# Substitutions in a nanobody against a Dabb family protein

The target is a Dabb family protein from an unclassified Oceanispirochaeta.

Target sequence: MVRHIVLFSFNYPLDSNEVQELNSNFDKLPSLIPEVVKYAAGSNMSPENLEKGYQMCYVLDFKDAKDRDTYLVHPHHKAFVESAKPVLKDVLVFDFVPGEV

Starting nanobody, numbered sequentially rather than by an antibody scheme: EVQLVESGGGLVQPGGSLRLSCAASGSVSRIRFQAWYRQAPGKGRELVAGIWSNGSLEYADSVKGRFTISRDNAKNTLYLQMNSLRPEDTAVYYCAFLIRENDNNESYKYWGQGTLVTVSS

Predicted structure:
């Protein structure tokens, strides 16, 4: 299993129409792209003030790295990336295999 | 937990029709998406048709006008009516439900075992 973690920082307020539309479009990807096994998303609720400006987190699980690669080049993913570009200030991505150090 | 069982696949001539059924059992609530996917030999799995939680429909361009997705909520059953079948529609067809879990707001995709559709003379 590969876990794909995405953190977004936005050029707009979290409650803006621009961010709400981006979140709505992201939420469709698990349905449109068969390789997504599990999906979770949420805004920061940590009290430590260590989020470094990142406001939303998305977690996607894939069977393996091949399926993660298929997701990354999928036409629906590419369309999402193009629509998200003007809204995004910064992106952090971290992929790992759970249980491997 | 959700269990999905597909039926209705088979051998059909080009131009023919088939109706696929997907019976869902178990705790079927908080459905985000119900859909048919297919996988042809040597190809990746692709979305064919789906129903969003708000009732909106999704179709792959290759099947628009030929395939119709529908559901019977009373029977927890998803259907795919396939008309004007072509050899390129030959694939294993899979039913899948994307379901939101209550306690941690995570979504999981549940799959059926698949049903084979062969379009050949």
């Amino acid at each position: 299993m590969v876990r794909h973690i995405v953190l977004f920082s936005f050029n707009y307020p979290l409650d803006s129409n621009e961010v709400q539309e981006l979140n709505s479009n992201f939420d469709k990807l698990p349905s449109l792209i068969p390789e997504v096994v599990k999906y979770a998303a949420g805004s920061n609720m940590s009290p430590e003030n260590l989020e470094k400006g990142y406001q939303m987190c998305y977690v996607l699980d894939f069977k393996d790295a091949k399926d993660r690669d298929t997701y990354l080049v999928h036409p629906h993913h590419k369309a999402f990336v193009e629509s998200a570009k003007p809204v995004l200030k910064d992106v952090l991505v971290f992929d790992f295999v759970p249980g491997e150090v | 937990e959700v269990q999905l069982v597909e039926s209705g696949g088979g051998l059909v001539q080009p131009g023919g029709s088939l109706r696929l059924s997907c019976a869902a059992s178990g705790s079927v609530s908080r459905i985000r998406f119900q859909a048919w996917y297919r996988q042809a030999p040597g190809k990746g799995r692709e979305l064919v048709a789906g129903i969003w939680s708000n009732g909106s429909l999704e179709y792959a361009d290759s099947v628009k006008g030929r395939f119709t997705i529908s559901r019977d909520n009373a029977k927890n059953t998803l259907y795919l009516q396939m008309n004007s079948l072509r050899p390129e529609d030959t694939a294993v067809y899979y039913c899948a439900f994307l379901i939101r879990e209550n306690d941690n707001n995570e979504s999981y995709k549940y799959w059926g075992q698949g049903t084979l559709v062969t379009v050949s003379s």

All the structures and binding outcomes here are computed, and none has been measured.

## Round 1: Glu106Tyr

Glu106, in the binder's CDR3, lies against target Lys38 and forms a salt bridge with it. On this prediction, a tyrosine here would make binding stronger. The variant becomes the reference, the best design so far, on which further substitutions are made.

Tyr106 still touches target Lys38 and also reaches Ala40, while binder Arg32 gains a salt bridge to target Asp27. The wider packing and the new ion pair probably outweigh the bridge that is lost.

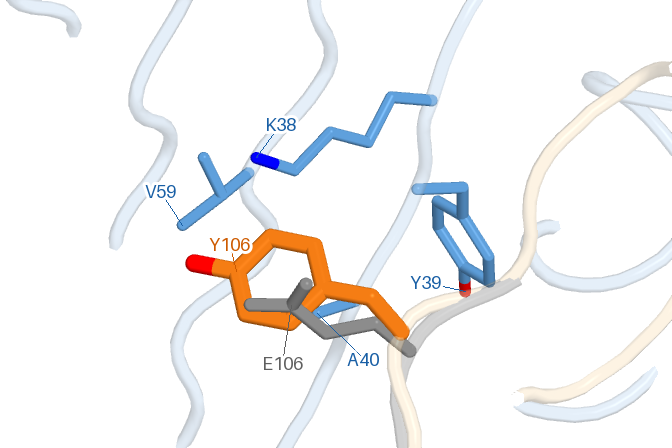
Glu106Tyr beside target Lys38, Tyr39, Ala40 and Val59, with the old side chain gray, the new one orange and target residues blue. Here and below, any dashes link polar atoms that lie close in one sampled model; the discussion ignores those that don't recur across predictions.

## Round 2: Phe33Val

Phe33, in CDR1, rests on Ser31 in a target helix. For this binder, valine is predicted to hinder binding severely, so Phe33 stays.

Val33 still touches target Ser31. The partner is the same, but a short, branched side chain may cover it less well than a flat ring.

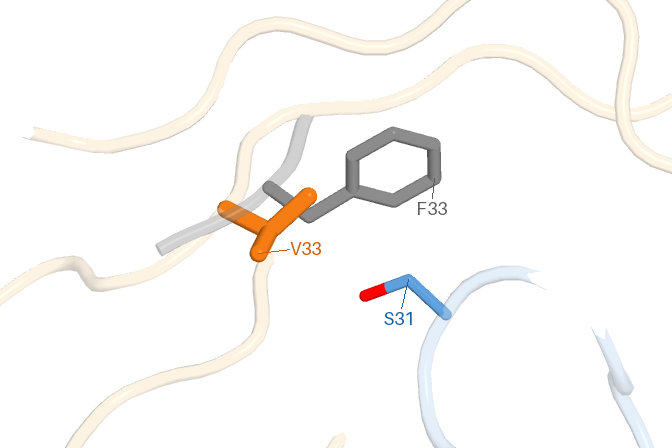
Phe33Val next to target Ser31.

## Round 3: Tyr108Asn

Tyr108, in CDR3, leans on target Lys38. Judged against the reference, asparagine confers essentially no change in modelled binding, and it is not adopted.

Asn108 keeps the contact, which suggests that the aromatic ring is dispensable here.

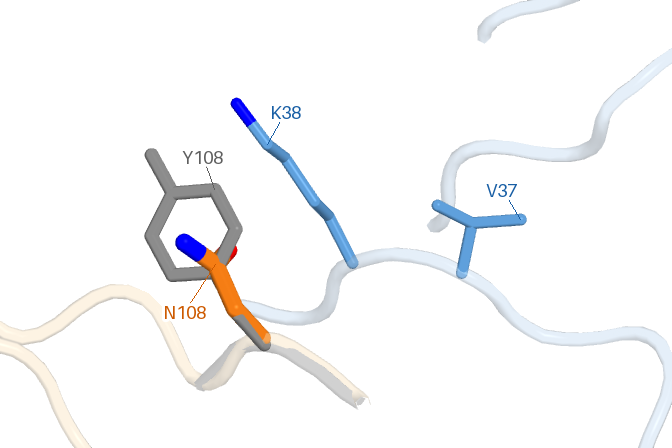
Tyr108Asn with target Val37 and Lys38.

## Round 4: Lys109Ile

Lys109, in CDR3, hydrogen-bonds to the backbone of target Pro30, Ile33, Pro34 and Val36, and its main chain pairs with that of target Val37. Isoleucine would make binding far weaker on this prediction, and the lysine is retained.

The variant cannot be placed reliably on the target. The lysine's ammonium group probably anchors the binder among the carbonyls where the target helix turns into a loop, which a hydrocarbon side chain cannot do.

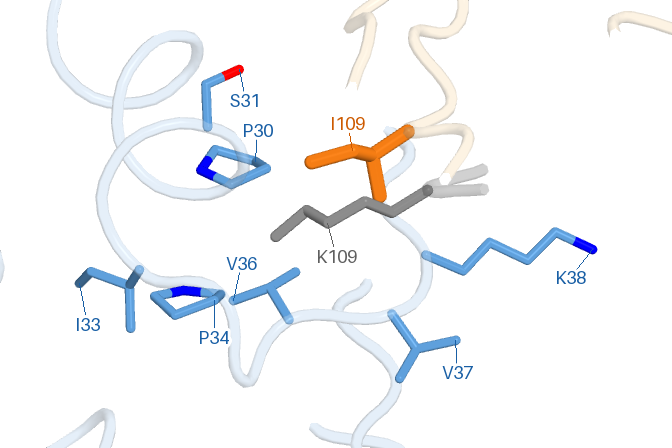
Lys109Ile with target residues including Pro30, Ile33, Pro34, Val36 and Val37.

## Round 5: Trp52Leu

Trp52, in CDR2, spans Lys28, Ser31 and Leu32 on the target helix. Leucine greatly hinders this binder's computed binding and is dropped.

Leu52 reaches only target Lys28, so it appears too small to cover the helix face as the indole does.

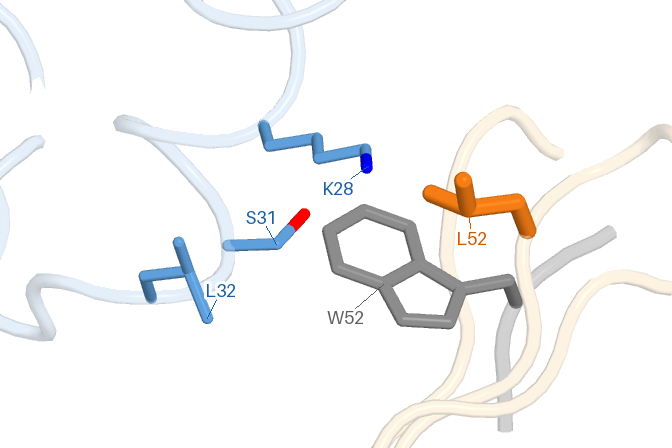
Trp52Leu against target Lys28, Ser31 and Leu32.

## Round 6: Arg32Lys and Leu98Phe

Arg32, in CDR1, has its salt bridge to target Asp27, and Leu98, in CDR3, just grazes target Pro30 and Ser31. Relative to the reference, Arg32Lys with Leu98Phe confers about the same predicted binding, and neither is kept.

Lys32 preserves the bridge, and Phe98 settles against target Pro30 and Tyr39. Both may be tolerated, although opposing effects could also cancel.

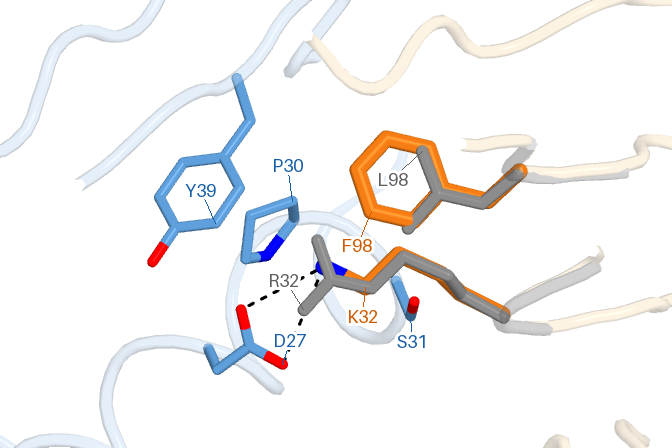
Leu98Phe and Arg32Lys with target Asp27, Pro30, Ser31 and Tyr39.

## Round 7: Phe33Tyr

This substitution adds a hydroxyl to the binder ring that lies on target Ser31. The prediction is that binding would be much weaker, so the reference stands.

Tyr33 still meets target Ser31, but binder Leu47 leaves target Leu32, and binder Lys109 loses its hydrogen bond to target Pro34. Accommodating the hydroxyl may disturb the fit elsewhere.

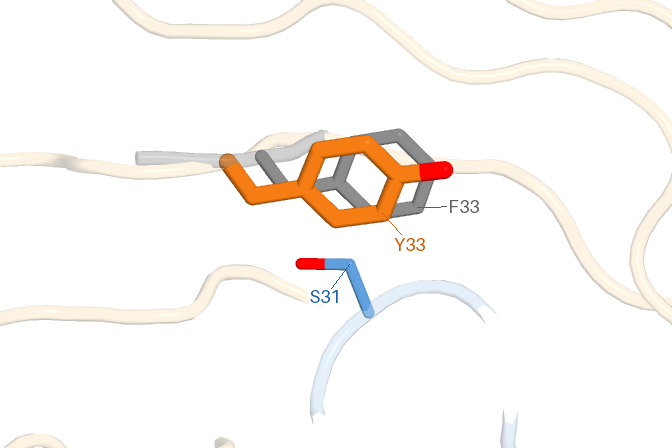
Phe33Tyr beside target Ser31.

## Round 8: Phe33Ile and Ser107Gly

Binder Phe33 sits on target Ser31, while Ser107, in CDR3, shares a main-chain hydrogen bond with target Tyr39. Together, Phe33Ile and Ser107Gly are expected to hinder binding badly, and both are discarded.

Ile33 keeps its contact, but Gly107 loses the hydrogen bond and only brushes target Lys38. Binder Tyr106 leaves that lysine, and binder Lys109 loses its bonds to target Ile33 and Val37, although binder Arg100 gains a salt bridge to target Asp27. Glycine may loosen CDR3 along the target strand, but its effect cannot be separated from that of losing the ring.

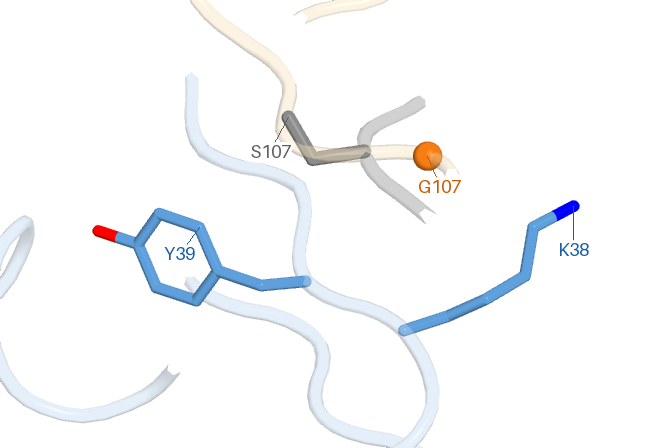
Ser107Gly with target Lys38 and Tyr39.

## Round 9: Arg32Leu and Phe33Arg

These CDR1 neighbours contact target Asp27 and Ser31, respectively. Against the reference, Arg32Leu with Phe33Arg confers greatly diminished binding in the model, and the pair is set aside.

No dependable binding geometry emerges. Removing a salt bridge and replacing a nonpolar ring with a charged group could both contribute.

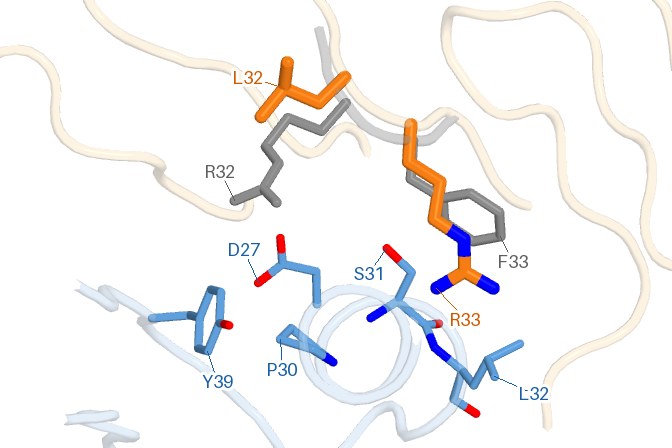
Phe33Arg and Arg32Leu laid onto the earlier design's pose, near target Asp27, Pro30, Ser31, Leu32 and Tyr39.

## Round 10: Leu98His

Binder Leu98 makes only glancing contact with target Pro30 and Ser31. As modelled, histidine would make binding weaker, so leucine remains.

His98 packs against both residues and hydrogen-bonds to the serine, while binder Arg32 and Arg100 gain contacts with target Asp27. However, binder Tyr108 leaves target Lys38, and binder Lys109 loses its bonds to target Ile33 and Pro34. The local gains seem to come at the expense of the lysine anchor.

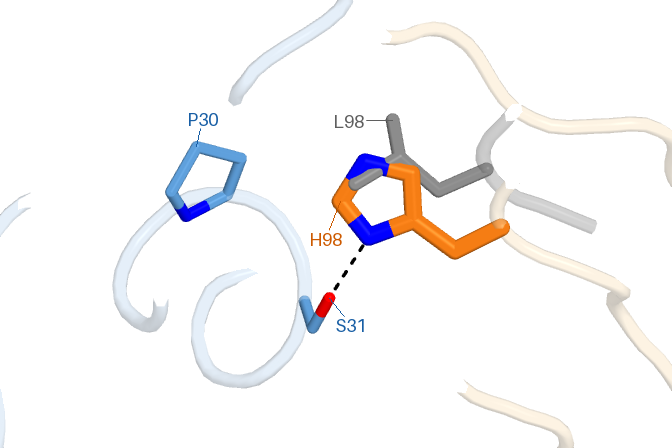
Leu98His with target Pro30 and Ser31.

## Round 11: Ser107Asn

Binder Ser107 pairs with target Tyr39 through the main chain. Asparagine is predicted to hinder binding and is not carried forward.

Asn107 keeps the pairing, adds a hydrogen bond to the backbone of target Tyr39 and packs against that residue. These contacts do not explain the loss.

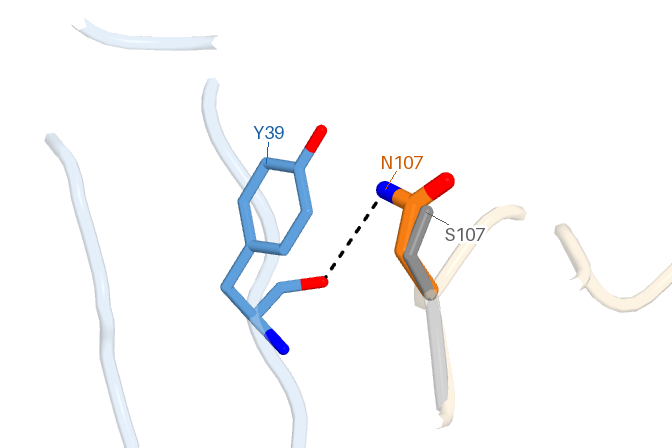
Ser107Asn beside target Tyr39.

## Round 12: Trp52Gly

Here the binder gives up the whole side chain that covers target Lys28, Ser31 and Leu32. Compared with the reference, glycine confers sharply diminished predicted binding, and Trp52 stays.

Gly52 has no persistent contact with the target. As with leucine, the likely cause is lost coverage of the helix.

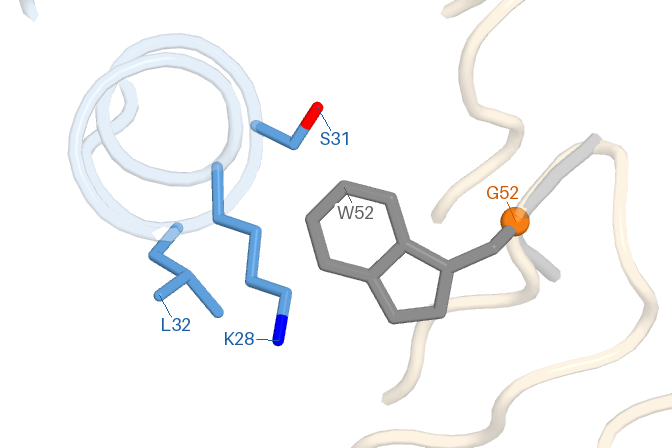
Trp52Gly with target Lys28, Ser31 and Leu32.

## Round 13: Leu98Tyr

Binder Leu98 lies at the edge of contact with target Pro30 and Ser31. By this calculation tyrosine would weaken binding, and it is not kept.

Tyr98 packs against target Pro30 alone, without the Tyr39 contact that phenylalanine makes. Bulk by itself seems not to help, though the contacts give no clear cause for the decline.

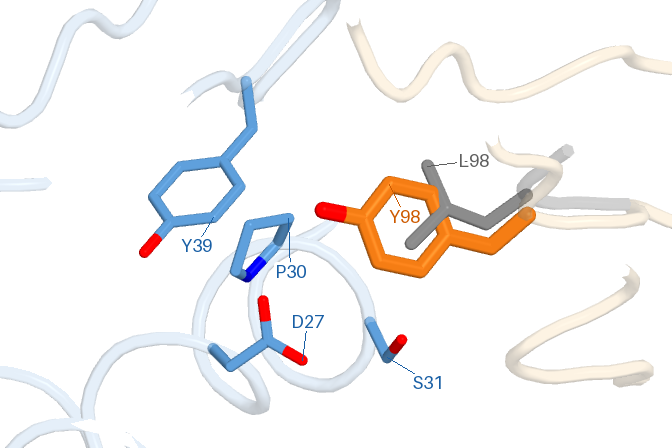
Leu98Tyr among target Asp27, Pro30, Ser31 and Tyr39.

## Round 14: Phe33His and Lys109Trp

Binder Phe33 covers target Ser31, and binder Lys109 holds the target backbone around the end of the helix. Phe33His with Lys109Trp strongly hinders modelled binding, leaving the reference unchanged.

The binder shifts. His33 has no stable contact, and Trp109 instead hydrogen-bonds to the backbone of target Asp27 and lies against Lys28, Pro30 and Ser31. The binder's framework residues Tyr37 and Arg45 both come off target Pro34. The new arrangement appears to be a poor replacement, and either substitution could be responsible.

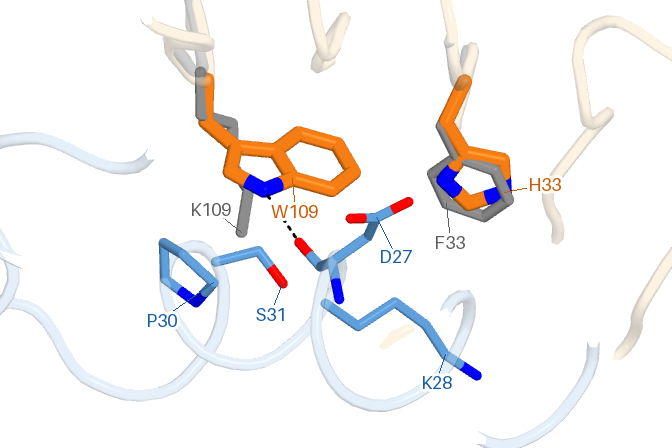
Lys109Trp and Phe33His, with the old binder laid onto the new pose, beside target Asp27, Lys28, Pro30 and Ser31.

## Round 15: Phe33Lys

Lysine replaces the binder's ring over target Ser31. Judged against the reference, it confers much poorer expected binding and is rejected.

The model finds no convincing placement for this variant. A flexible, charged chain presumably cannot reproduce the fit of the phenyl ring.

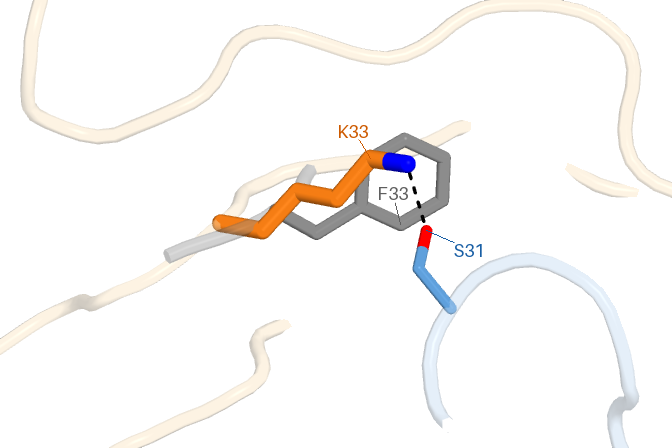
Phe33Lys near target Ser31.

## Round 16: Ser107Asp and Tyr108Glu

Binder Ser107 and Tyr108 run along the target strand, contacting its Tyr39 and Lys38, respectively. On this prediction, Ser107Asp with Tyr108Glu would make binding stronger, and both join Tyr106 in the new reference.

Asp107 keeps the main-chain bond and adds packing against target Tyr39, and Glu108 lies against target Lys38. Binder Arg32 loses its bridge to target Asp27, and binder Tyr106 leaves target Lys38. Negative charge near that lysine may help, but no salt bridge to it appears, and neither substitution can be credited alone.

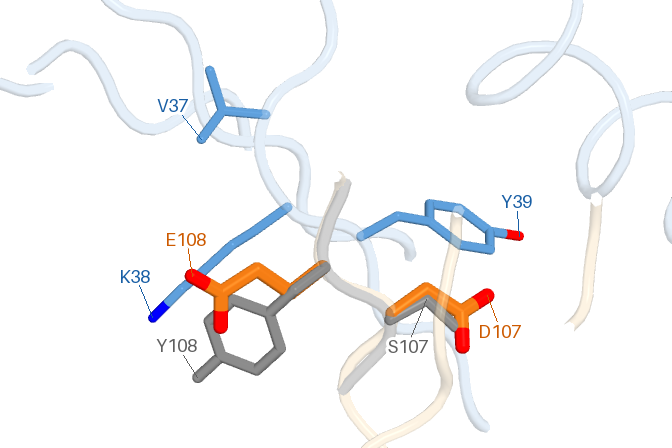
Ser107Asp and Tyr108Glu along target Val37, Lys38 and Tyr39.

## Round 17: Arg32Lys and Phe33Leu

In this reference, binder Arg32 has no lasting target contact, while Phe33 still rests on target Ser31. Arg32Lys with Phe33Leu is computed to hinder binding severely, and neither is adopted.

Lys32 is likewise unengaged and Leu33 touches target Ser31, but binder Leu47 and Glu58 both lose target Leu32. The pair may change how the binder sits on the helix.

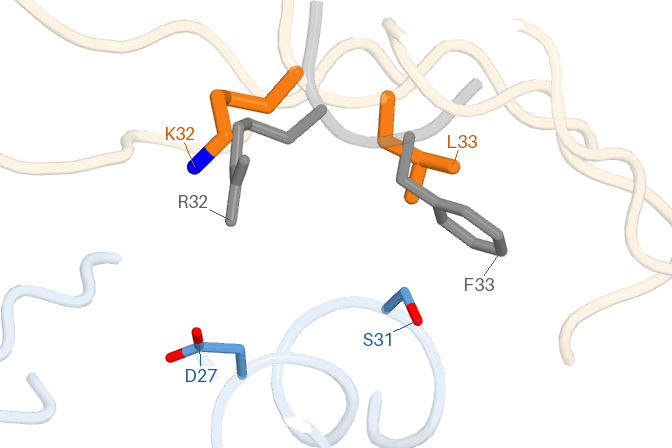
Phe33Leu and Arg32Lys with target Asp27 and Ser31.

## Round 18: Phe33Leu

The binder's ring on target Ser31 now becomes leucine with Arg32 left in place. Against the reference, this confers diminished predicted binding, so Phe33 is retained.

Leu33 keeps the serine contact and binder Tyr106 gains target Val59, but the same contacts with target Leu32 disappear, which ties their loss to Phe33Leu. The larger drop in round 17 suggests that Arg32Lys adds a cost in that setting, for no obvious structural reason.

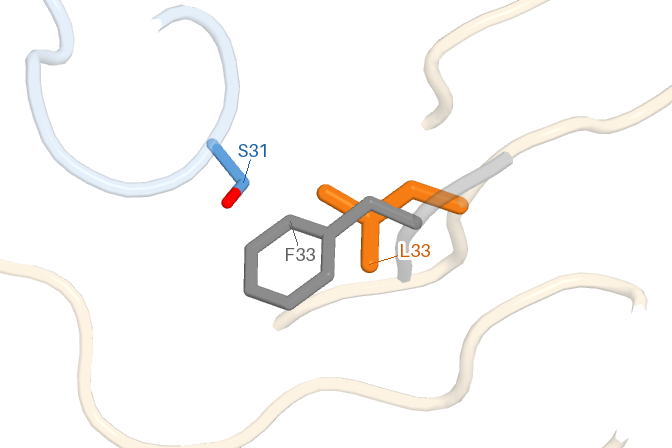
Phe33Leu next to target Ser31.

## Round 19: Leu98Arg

Binder Leu98 still only skims target Pro30 and Ser31. For this binder, arginine is predicted to help binding, and the variant becomes the reference.

Arg98 packs against target Pro30, hydrogen-bonds to Ser31 and the backbone of Asp27, and forms a salt bridge with that aspartate. Binder Arg32 regains its own bridge to target Asp27, although binder Asp107 now brings a like charge close by. Arginine probably has the length to cross the proline and the charge to offset these neighbouring acids, a combination the rings tried here lack.

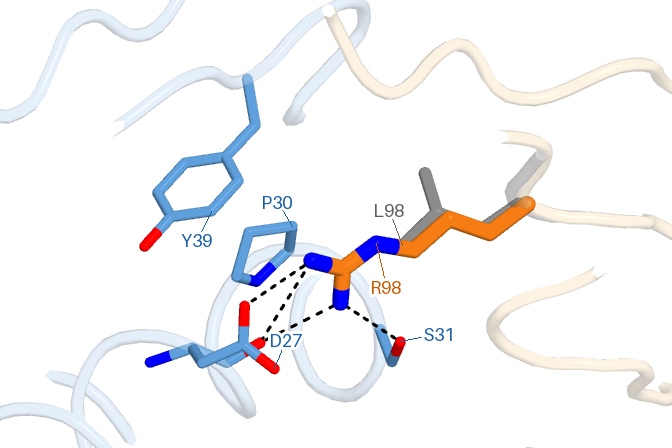
Leu98Arg with target Asp27, Pro30, Ser31 and Tyr39.

## The design with Leu98Arg, Glu106Tyr, Ser107Asp and Tyr108Glu

The best design overall carries these four CDR3 substitutions. It is predicted to bind far better than the starting nanobody, and its interface is modelled with confidence.

Final sequence: EVQLVESGGGLVQPGGSLRLSCAASGSVSRIRFQAWYRQAPGKGRELVAGIWSNGSLEYADSVKGRFTISRDNAKNTLYLQMNSLRPEDTAVYYCAFRIRENDNNYDEKYWGQGTLVTVSS

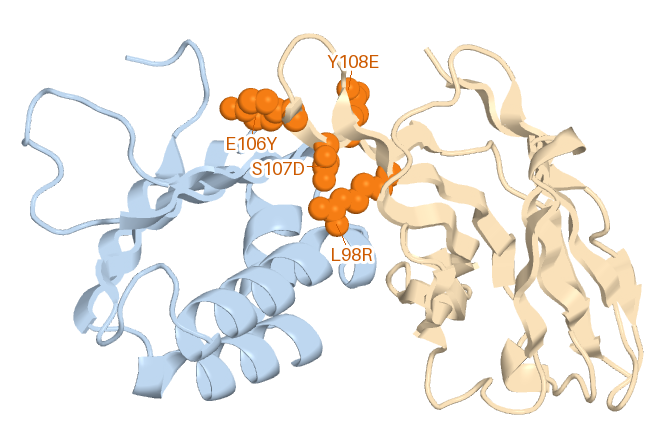
The whole final complex, with the target pale blue, the binder pale orange and the side chains that differ from the start as orange spheres.

## What this target wants from a binder

The predictions favor keeping three binder residues: Lys109 to bond with the backbone at the end of the target helix, Trp52 to cover the helix face, and Phe33 over target Ser31. Position 33 appears to need a plain phenyl ring, since even tyrosine and leucine lower predicted binding. Binder Tyr37, Arg45 and Trp111 on target Pro34, and binder Leu47 and Glu58 on target Leu32, complete this surface, though their preferences are untested.

The predicted gains lie in CDR3. Position 98 favors arginine reaching target Asp27, and position 106 favors tyrosine over target Ala40. Positions 107 and 108 favor an acidic pair along target Lys38 and Tyr39, with the main-chain pairing intact.

The models argue against shrinking binder Trp52, making position 109 hydrophobic, replacing Phe33, or placing histidine or tyrosine at 98 or asparagine at 107. Extra local contacts do not guarantee better predicted binding, so each substitution is best judged across the whole interface, especially by what happens to the hydrogen bonds of binder Lys109.